The binder covers a surface of a Corynebacterium transporter substrate-binding domain-containing protein that is made of a helix, a short stretch of strands and the loops around them. Charged and nonpolar side chains lie side by side here. The starting design, a 63-residue minibinder, meets them with two helices and a long connecting loop.

Target sequence: MKLSPKRAVVAGSLSLATALGGCSALPKDADGSYERARGNTLVVGVSPHEPWTEVDPSTGEVTGSEARLVEGFADSIGAGVDWRVGPETELAQWMEDGDIDVAIGGLEADSPWTDQLALTRPYEKVEDDAGKTHKMVMGVGLGENKMLVELERYLSEEEH

Starting binder sequence: SLEEKYLKAFYEYRGVPPDDNGKHLPDYDIDDEEDKKKYEKELKKLLKYQDEYYAALEEQQQQ

Modelled complex:
């Protein structure tokens, strides 16, 4: 990459000129997930984690507070929801592969998946019986900036 | 440029360096009034630049 930039960059092998001024140095929406989902389908990876998410093993029905939130978000952008159920390790892998747009399932702000998921700001704070605070988040693809912001906007409107 | 303004506002909103690709969370407490005010101010600025950037991008694609 060029900017530290005292380093040589081999531009010649690409033969691209670059006529257009696209000079963005920052990653942005490489997968285009928001625009792809809007008006179409939001693909949501879900891991079972009551009470935030529950998956009926016989029917595949997805319920819980986070299921309702993400369905509301999808509806707000005119998208249907397509669920993909799996453990958190699969959600992280699916997001990295571009196979899901949003990841839910009781994820917390201290989630270990930050190399594969961009986490929302906490949308809810929950105190357990031991007095420990849990800050609940959802995940989107790294660099999917518009999806992240629009989801966070929706979640902030549903707070309170 | 509009793109630079948008991306700068995004990373100010996230509270992380631009090369972080958005993967870290800022220290944010949903119940803290100062954090809420900061969040709302930064979100409002970001949405303005996001809307301007994507409107300009859409106009380019129509030409």
């Amino acid at each position: 990459m060029k900017l530290s930039p005292k380093r040589a960059v081999v531009a010649g092998s690409l033969s691209l000129a670059t006529a257009l001024g696209g000079c963005s140095a920052l990653p942005k929406d490489a997968d285009g997930s928001y625009e792809r989902a809007r008006g179409n389908t939001l693909v949501v990876g879900v891991s079972p984690h009551e009470p935030w998410t529950e998956v009926d093993p016989s029917t595949g029905e997805v319920t819980g507070s986070e299921a309702r939130l993400v369905e509301g978000f999808a509806d707000s952008i005119g998208a249907g929801v397509d669920w993909r159920v799996g453990p958190e390790t699969e959600l992280a892998q699916w997001m990295e592969d571009g196979d899901i747009d949003v990841a839910i399932g009781g994820l917390e702000a201290d989630s270990p998946w930050t190399d594969q998921l961009a986490l929302t700001r906490p949308y809810e704070k929950v105190e357990d019986d031991a007095g420990k605070t849990h800050k609940m988040v959802m995940g989107v693809g790294l660099g999917e900036n518009k999806m992240l912001v629009e989801l966070e906007r929706y979640l902030s409107e549903e707070e309170h | 440029s509009l793109e630079e303004k948008y991306l700068k506002a995004f990373y100010e909103y996230r509270g992380v360096p631009p090369d972080d690709n958005g993967k870290h969370l800022p220290d944010y407490d949903i119940d803290d009034e100062e954090d809420k005010k900061k969040y709302e101010k930064e979100l409002k600025k970001l949405l303005k630049y996001q809307d301007e950037y994507y409107a300009a991008l859409e106009e380019q694609q129509q030409q």

All structures and outcomes here are computed predictions, and none has been tested experimentally. Each round mutates the parent sequence, meaning the best binder so far, and is judged against it. Mutations are always in the binder, and residues numbered above 100 always belong to the target.

Round 1 makes Tyr6→Phe + Tyr13→Met + Leu47→Tyr, which is expected to reduce affinity. In the parent sequence, Tyr13 hydrogen bonds to target Glu152, Leu47 rests against target Arg153, and Tyr6 only grazes the surface. The variant cannot be placed reliably on the target. Methionine lacks the hydroxyl of Tyr13, a plausible cost, but the three mutations cannot be separated.

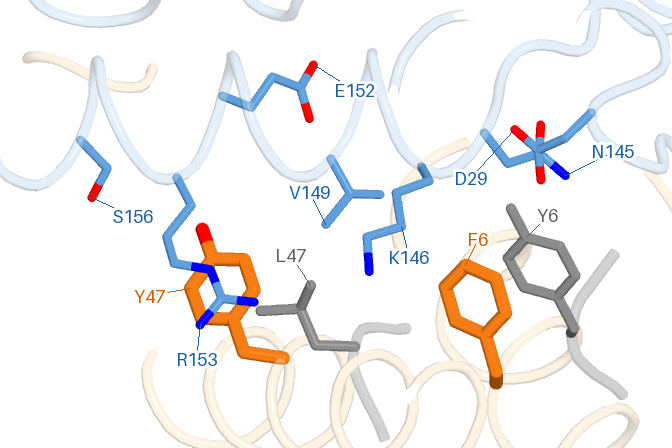
Leu47→Tyr and Tyr6→Phe, with old side chains in gray, new ones in orange, and target residues including Asn145, Lys146 and Arg153 in blue. Here and below, any dashes link polar atoms that lie close in one sampled model; the text goes by what most predictions agree on, which may be fewer bonds.

In round 2, Leu25→Phe is predicted to be neutral. This loop leucine sits against target Ala109 and Leu119. The ring keeps those contacts and extends to Thr120, Arg121 and Pro122, so covering more surface here brings no evident reward. Leucine stays.

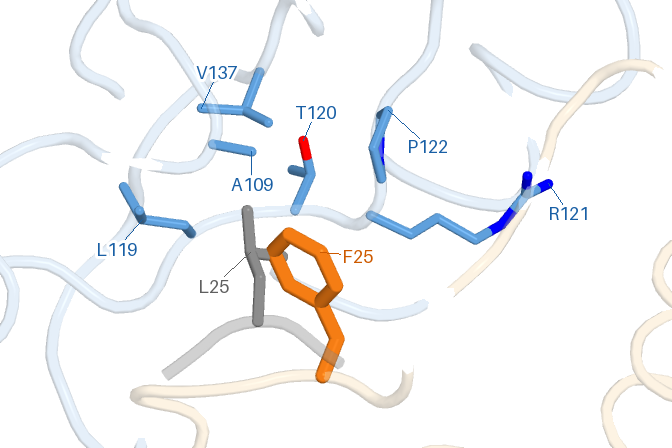
Leu25→Phe beside target Ala109 and the segment from Leu119 to Pro122.

Round 3 tries Tyr28→Phe, and predicted affinity is essentially unchanged. The loop ring still lies against target Arg121, although its contact with Pro122 lapses. The hydroxyl appears dispensable in this setting, and the parent sequence stands.

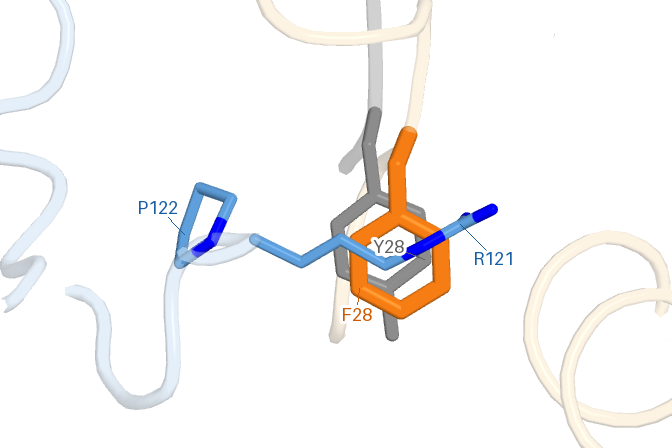
Tyr28→Phe with target Arg121 and Pro122.

Round 4 combines Arg14→Phe + Glu42→Tyr + Leu46→Lys and is predicted to be strongly deleterious. In the first helix, Arg14 forms a salt bridge with target Glu152 and a hydrogen bond to the backbone of Leu119, neither of which phenylalanine can supply. Lysine puts a charge where Leu46 meets the nonpolar target Val149, while Glu42 has little contact to lose. Either of the first two effects could matter, but there is no dependable model of the complex to tell them apart.

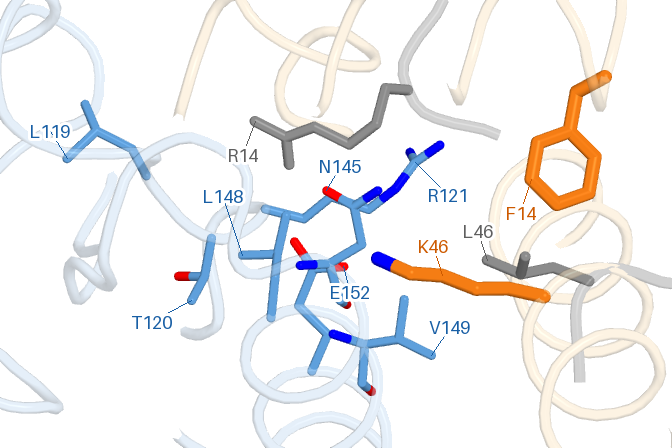
Arg14→Phe and Leu46→Lys, overlaid on the parent's pose, near target Leu119, Val149 and Glu152.

Round 5 introduces Gln50→His, which is expected to enhance affinity greatly. The glutamine, in the second helix, leans on target Lys146 and hydrogen bonds to Glu150. Histidine does both and also reaches Val149. Its flat, polar ring probably suits a spot where a carboxylate adjoins nonpolar surface. Salt bridges also appear from binder Asp27 to target Lys135 and from binder Asp51 to target Arg153. This variant becomes the parent sequence.

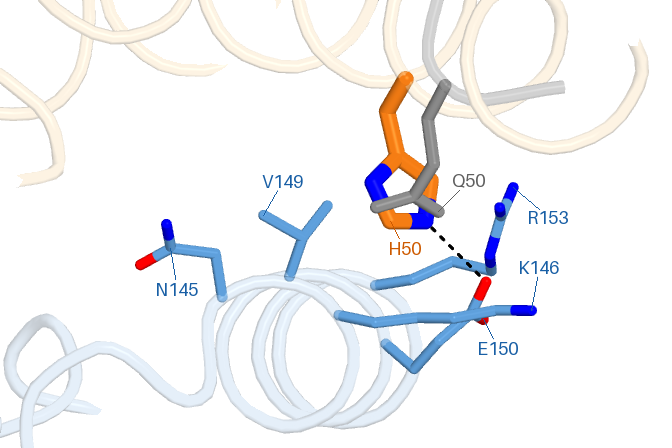
Gln50→His among target Lys146, Val149 and Glu150.

With Leu46→Pro, the round 6 variant is expected to be a much weaker binder. Position 46 loses its contact with target Val149, and binder Ile30 and Asp31 no longer lie against target Lys125. Proline has no backbone amide hydrogen and fits poorly within a helix, so distortion of the second helix is a likely cause.

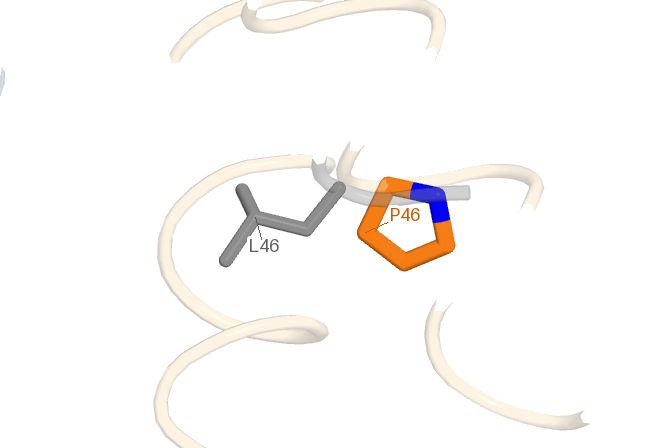
Leu46→Pro, with the parent binder overlaid on the new pose.

Round 7 makes Leu7→Gln + Tyr11→Lys + Ile30→Pro + Leu43→Phe, and the result is predicted to bind better. Where Ile30 touches target Tyr123 and Lys125, proline lies along the whole stretch from Pro122 to Lys125, and it may also stiffen the binder's loop. Phe43 settles against target Glu152 and Arg153, on a helix that the leucine hardly reaches. Gln7 gives up contact with target Leu26, position 11 stays off the interface, and binder Leu46 leaves target Val149. Pro30 and Phe43 look the likeliest contributors, though neither is introduced alone. All four mutations carry forward.

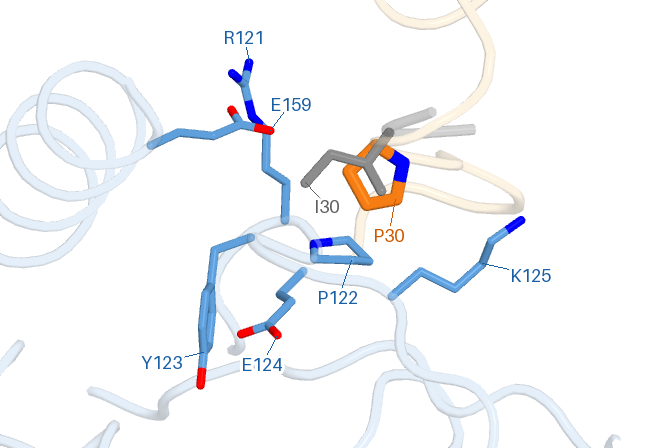
Ile30→Pro alongside target Pro122, Tyr123, Glu124 and Lys125.

In round 8, Asp29→Glu + Glu40→Asp + Leu47→Ala is predicted to be deleterious. Binder Glu29 pairs with target Lys135 as well as Lys125, and Asp40 retains the salt bridge to target Arg121. Alanine, however, is too short to cover Arg153 as Leu47 does, and binder Pro30 slips off Tyr123. The lost packing may outweigh the added charge pairing.

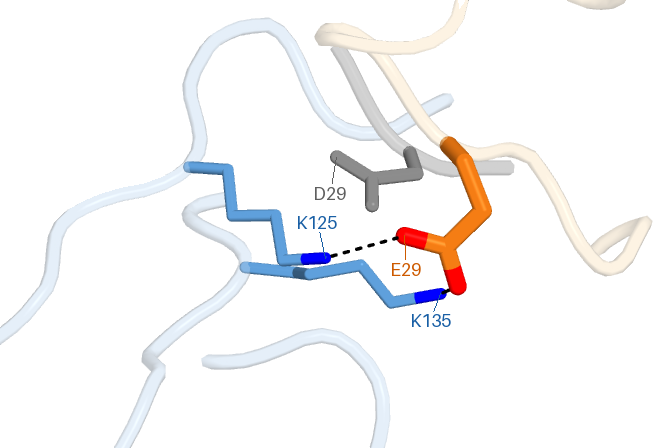
Binder Asp29→Glu with target Lys125 and Lys135.

Round 9 tests Tyr6→Leu, which is expected to leave affinity about the same. The tyrosine only brushes target Asn145 and the leucine makes no lasting contact, as fits a peripheral position. The mutation is not kept.

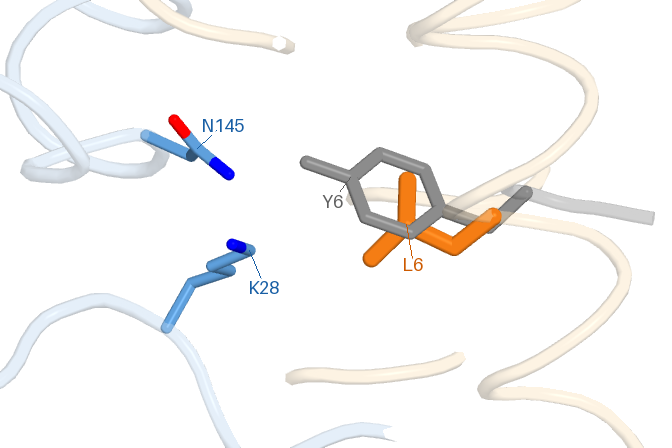
Tyr6→Leu near target Lys28 and Asn145.

Pro30→Gln, in round 10, is expected to reduce affinity. Glutamine makes only glancing contact with target Pro122 and Lys125, and its neighbors loosen too: binder Tyr28 stops packing against Arg121 and Pro122, and binder Asp29 against Lys125. This single mutation supports a role for proline, probably in shaping the loop to follow the target's strand.

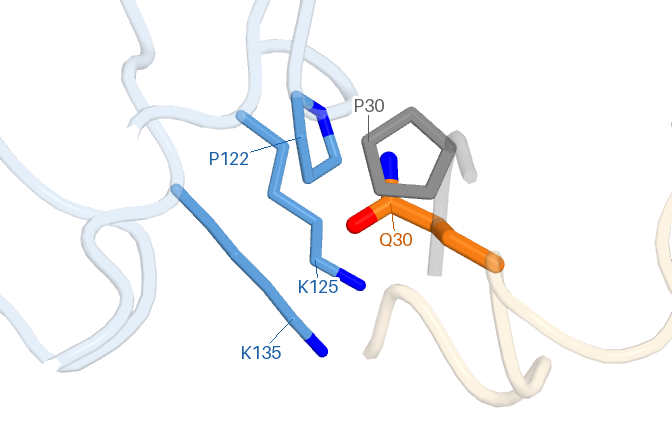
Pro30→Gln, with the parent binder overlaid on the new pose, near target Pro122, Lys125 and Lys135.

Round 11 brings Phe10→Pro + Tyr13→Phe + Tyr39→Arg, a variant predicted to bind far worse. In the parent sequence, Phe10 rests on target Asn145, Tyr13 hydrogen bonds to target Arg121 and Glu152, and Tyr39 has no stable contact. The variant's placement is too uncertain to interpret. A proline within the first helix and the missing Tyr13 hydroxyl are both reasonable suspects.

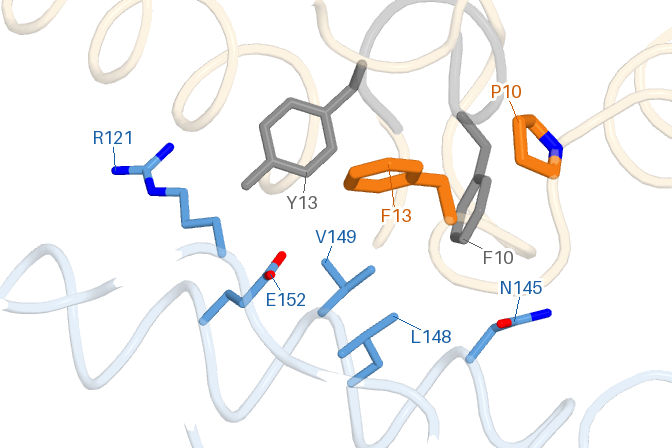
Tyr13→Phe and Phe10→Pro, overlaid on the parent's pose, with target Arg121, Asn145 and Glu152.

Round 12 makes Phe10→Thr + Tyr28→Met + Leu47→Ser, and a weaker binder is expected. Thr10 loses target Asn145, Ser47 scarcely reaches Arg153, and Met28 keeps Arg121 but loses Pro122. The hydrogen bond from binder Arg14 to the Leu119 backbone also disappears. Thinner packing at several sites may explain the decline, with no one mutation clearly responsible.

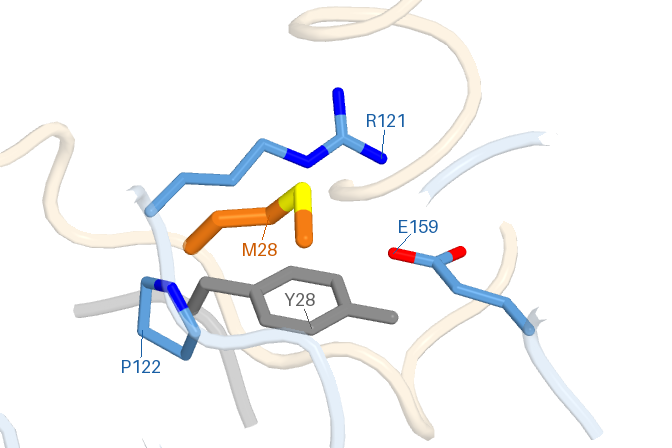
Tyr28→Met with target Arg121, Pro122 and Glu159.

In round 13, Asp19→Glu + Asp31→Asn + Glu40→Gln is predicted to be beneficial. In the loop, the longer Glu19 reaches target Leu26, where aspartate has no settled contact, and Asn31 hydrogen bonds to the backbone of Lys125 instead of simply resting against that residue. Gln40 gives up the salt bridge to Arg121. Elsewhere, binder Asn21 gains contact with target Ala118, and binder Phe43 with Val149. The three mutations enter the parent sequence together, their individual shares unresolved.

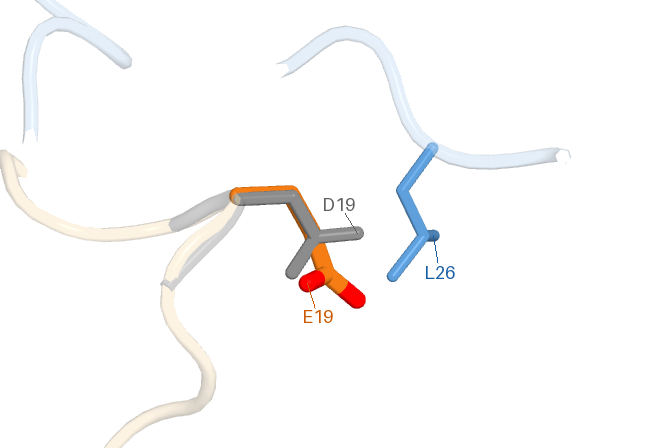
Asp19→Glu near target Leu26, with the parent binder overlaid on the new pose.

Round 14 tries Tyr53→Gln, which is expected to reduce affinity sharply. The tyrosine, in the second helix, only skims target Lys28, and glutamine actually gains contact with target Pro27, so the local contacts do not explain the result. Further away, binder Glu3 loses its salt bridge to target Lys28, binder Tyr54 its packing against target Asp29, and binder Asn21 its contact with Ala118. The ring may help hold the binder in shape.

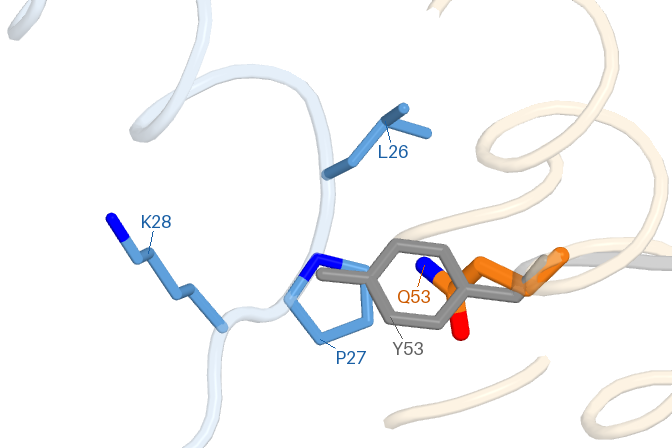
Tyr53→Gln beside target Leu26, Pro27 and Lys28.

Round 15 combines Pro18→Tyr + Leu25→Trp + Asn31→Asp + Asp51→Val and is predicted to bind much worse. Tyr18 keeps the backbone hydrogen bond to target Asn145. Trp25 lies along Thr120 to Pro122 but, unlike the earlier phenylalanine, leaves Ala109 and Leu119, suggesting that it is too bulky for that spot. Val51 cannot form the salt bridge to Arg153, and Asp31 drops the hydrogen bond to the Lys125 backbone. Several of these changes could contribute.

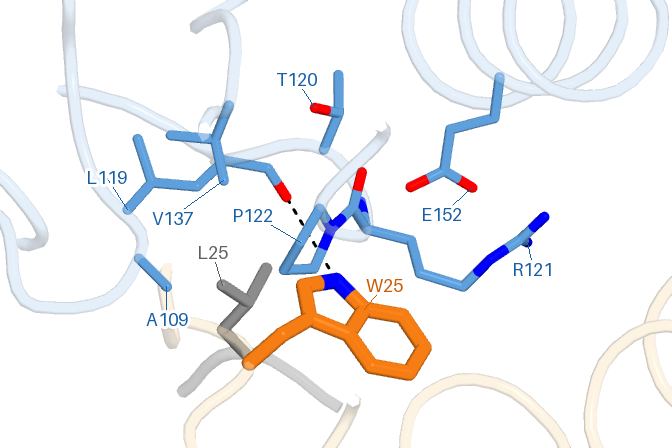
Leu25→Trp with target Ala109, Leu119, Thr120, Arg121 and Pro122.

Round 16 makes Asn31→Asp alone, and it is predicted to be neutral. The hydrogen bond to the target Lys125 backbone gives way to simple packing at no evident cost. This suggests that the gain in round 13 and the loss in round 15 come mainly from the other mutations. Asn31 is retained.

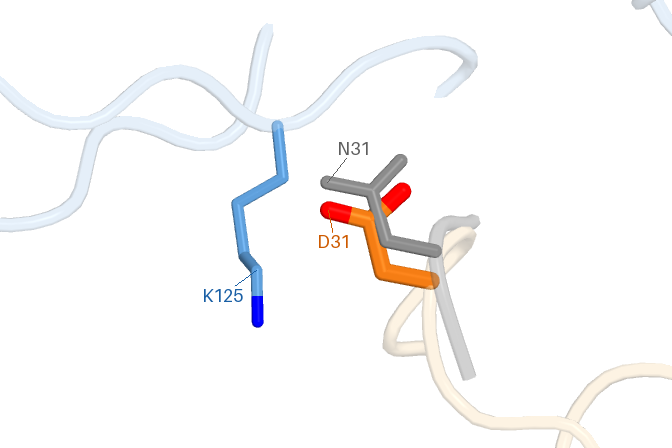
Asn31→Asp next to target Lys125.

In round 17, Glu19→Ile + Asn31→Asp + Leu47→Asn + Glu58→Ser is predicted to be highly deleterious. Ile19 loses target Leu26, Ser58 loses the salt bridge to target Arg38, and binder Asn21 again parts from Ala118. Asn47 still lies against Arg153 and adds a hydrogen bond to it. Since Asp31 is tolerated alone, the contacts point toward positions 19 and 58, without excluding 47.

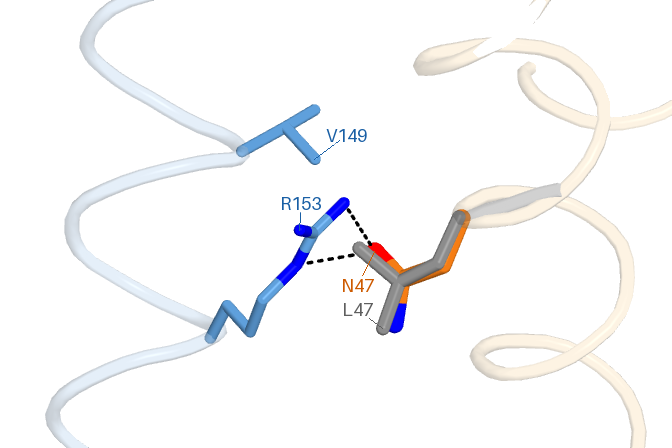
Leu47→Asn with target Val149 and Arg153.

The best design overall is the parent sequence from round 13, which is predicted to bind far better than the start and has a confidently modelled interface. It carries Leu7→Gln + Tyr11→Lys + Asp19→Glu + Ile30→Pro + Asp31→Asn + Glu40→Gln + Leu43→Phe + Gln50→His.

Final binder sequence: SLEEKYQKAFKEYRGVPPEDNGKHLPDYDPNDEEDKKKYQKEFKKLLKYHDEYYAALEEQQQQ

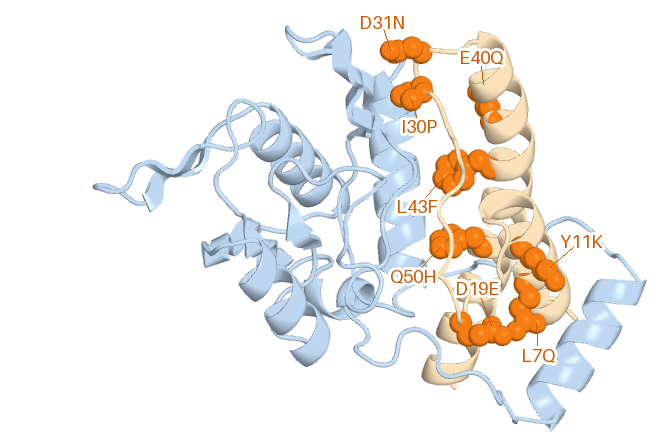
The whole final complex, with the target in pale blue, the binder in pale orange and side chains that differ from the start as orange spheres.

Against the target's helix, the predictions favor a mix of close packing and polar pairing. The clearest case is histidine at binder position 50, which covers Lys146 and Val149 while hydrogen bonding to Glu150. On evidence from combined mutations only, they also favor sizeable nonpolar residues at 43 and 47 against Arg153, and hydrogen bond donors such as Tyr13 and Arg14 facing Glu152. Along the target's strand and adjoining loops, they favor proline at binder position 30, an aromatic ring at 28, and leucine or phenylalanine at 25. Tyr53 is worth keeping despite its slight contact, as, less certainly, are the acidic residues at 19, 51 and 58. Positions 6 and 31 tolerate the single mutations tried.

The predictions disfavor proline inside the binder's helices and glutamine at 30 or 53, along with combinations that shrink the packing residues, remove the donors to Glu152 or put tryptophan at 25. Extra contacts or salt bridges do not by themselves guarantee higher predicted affinity.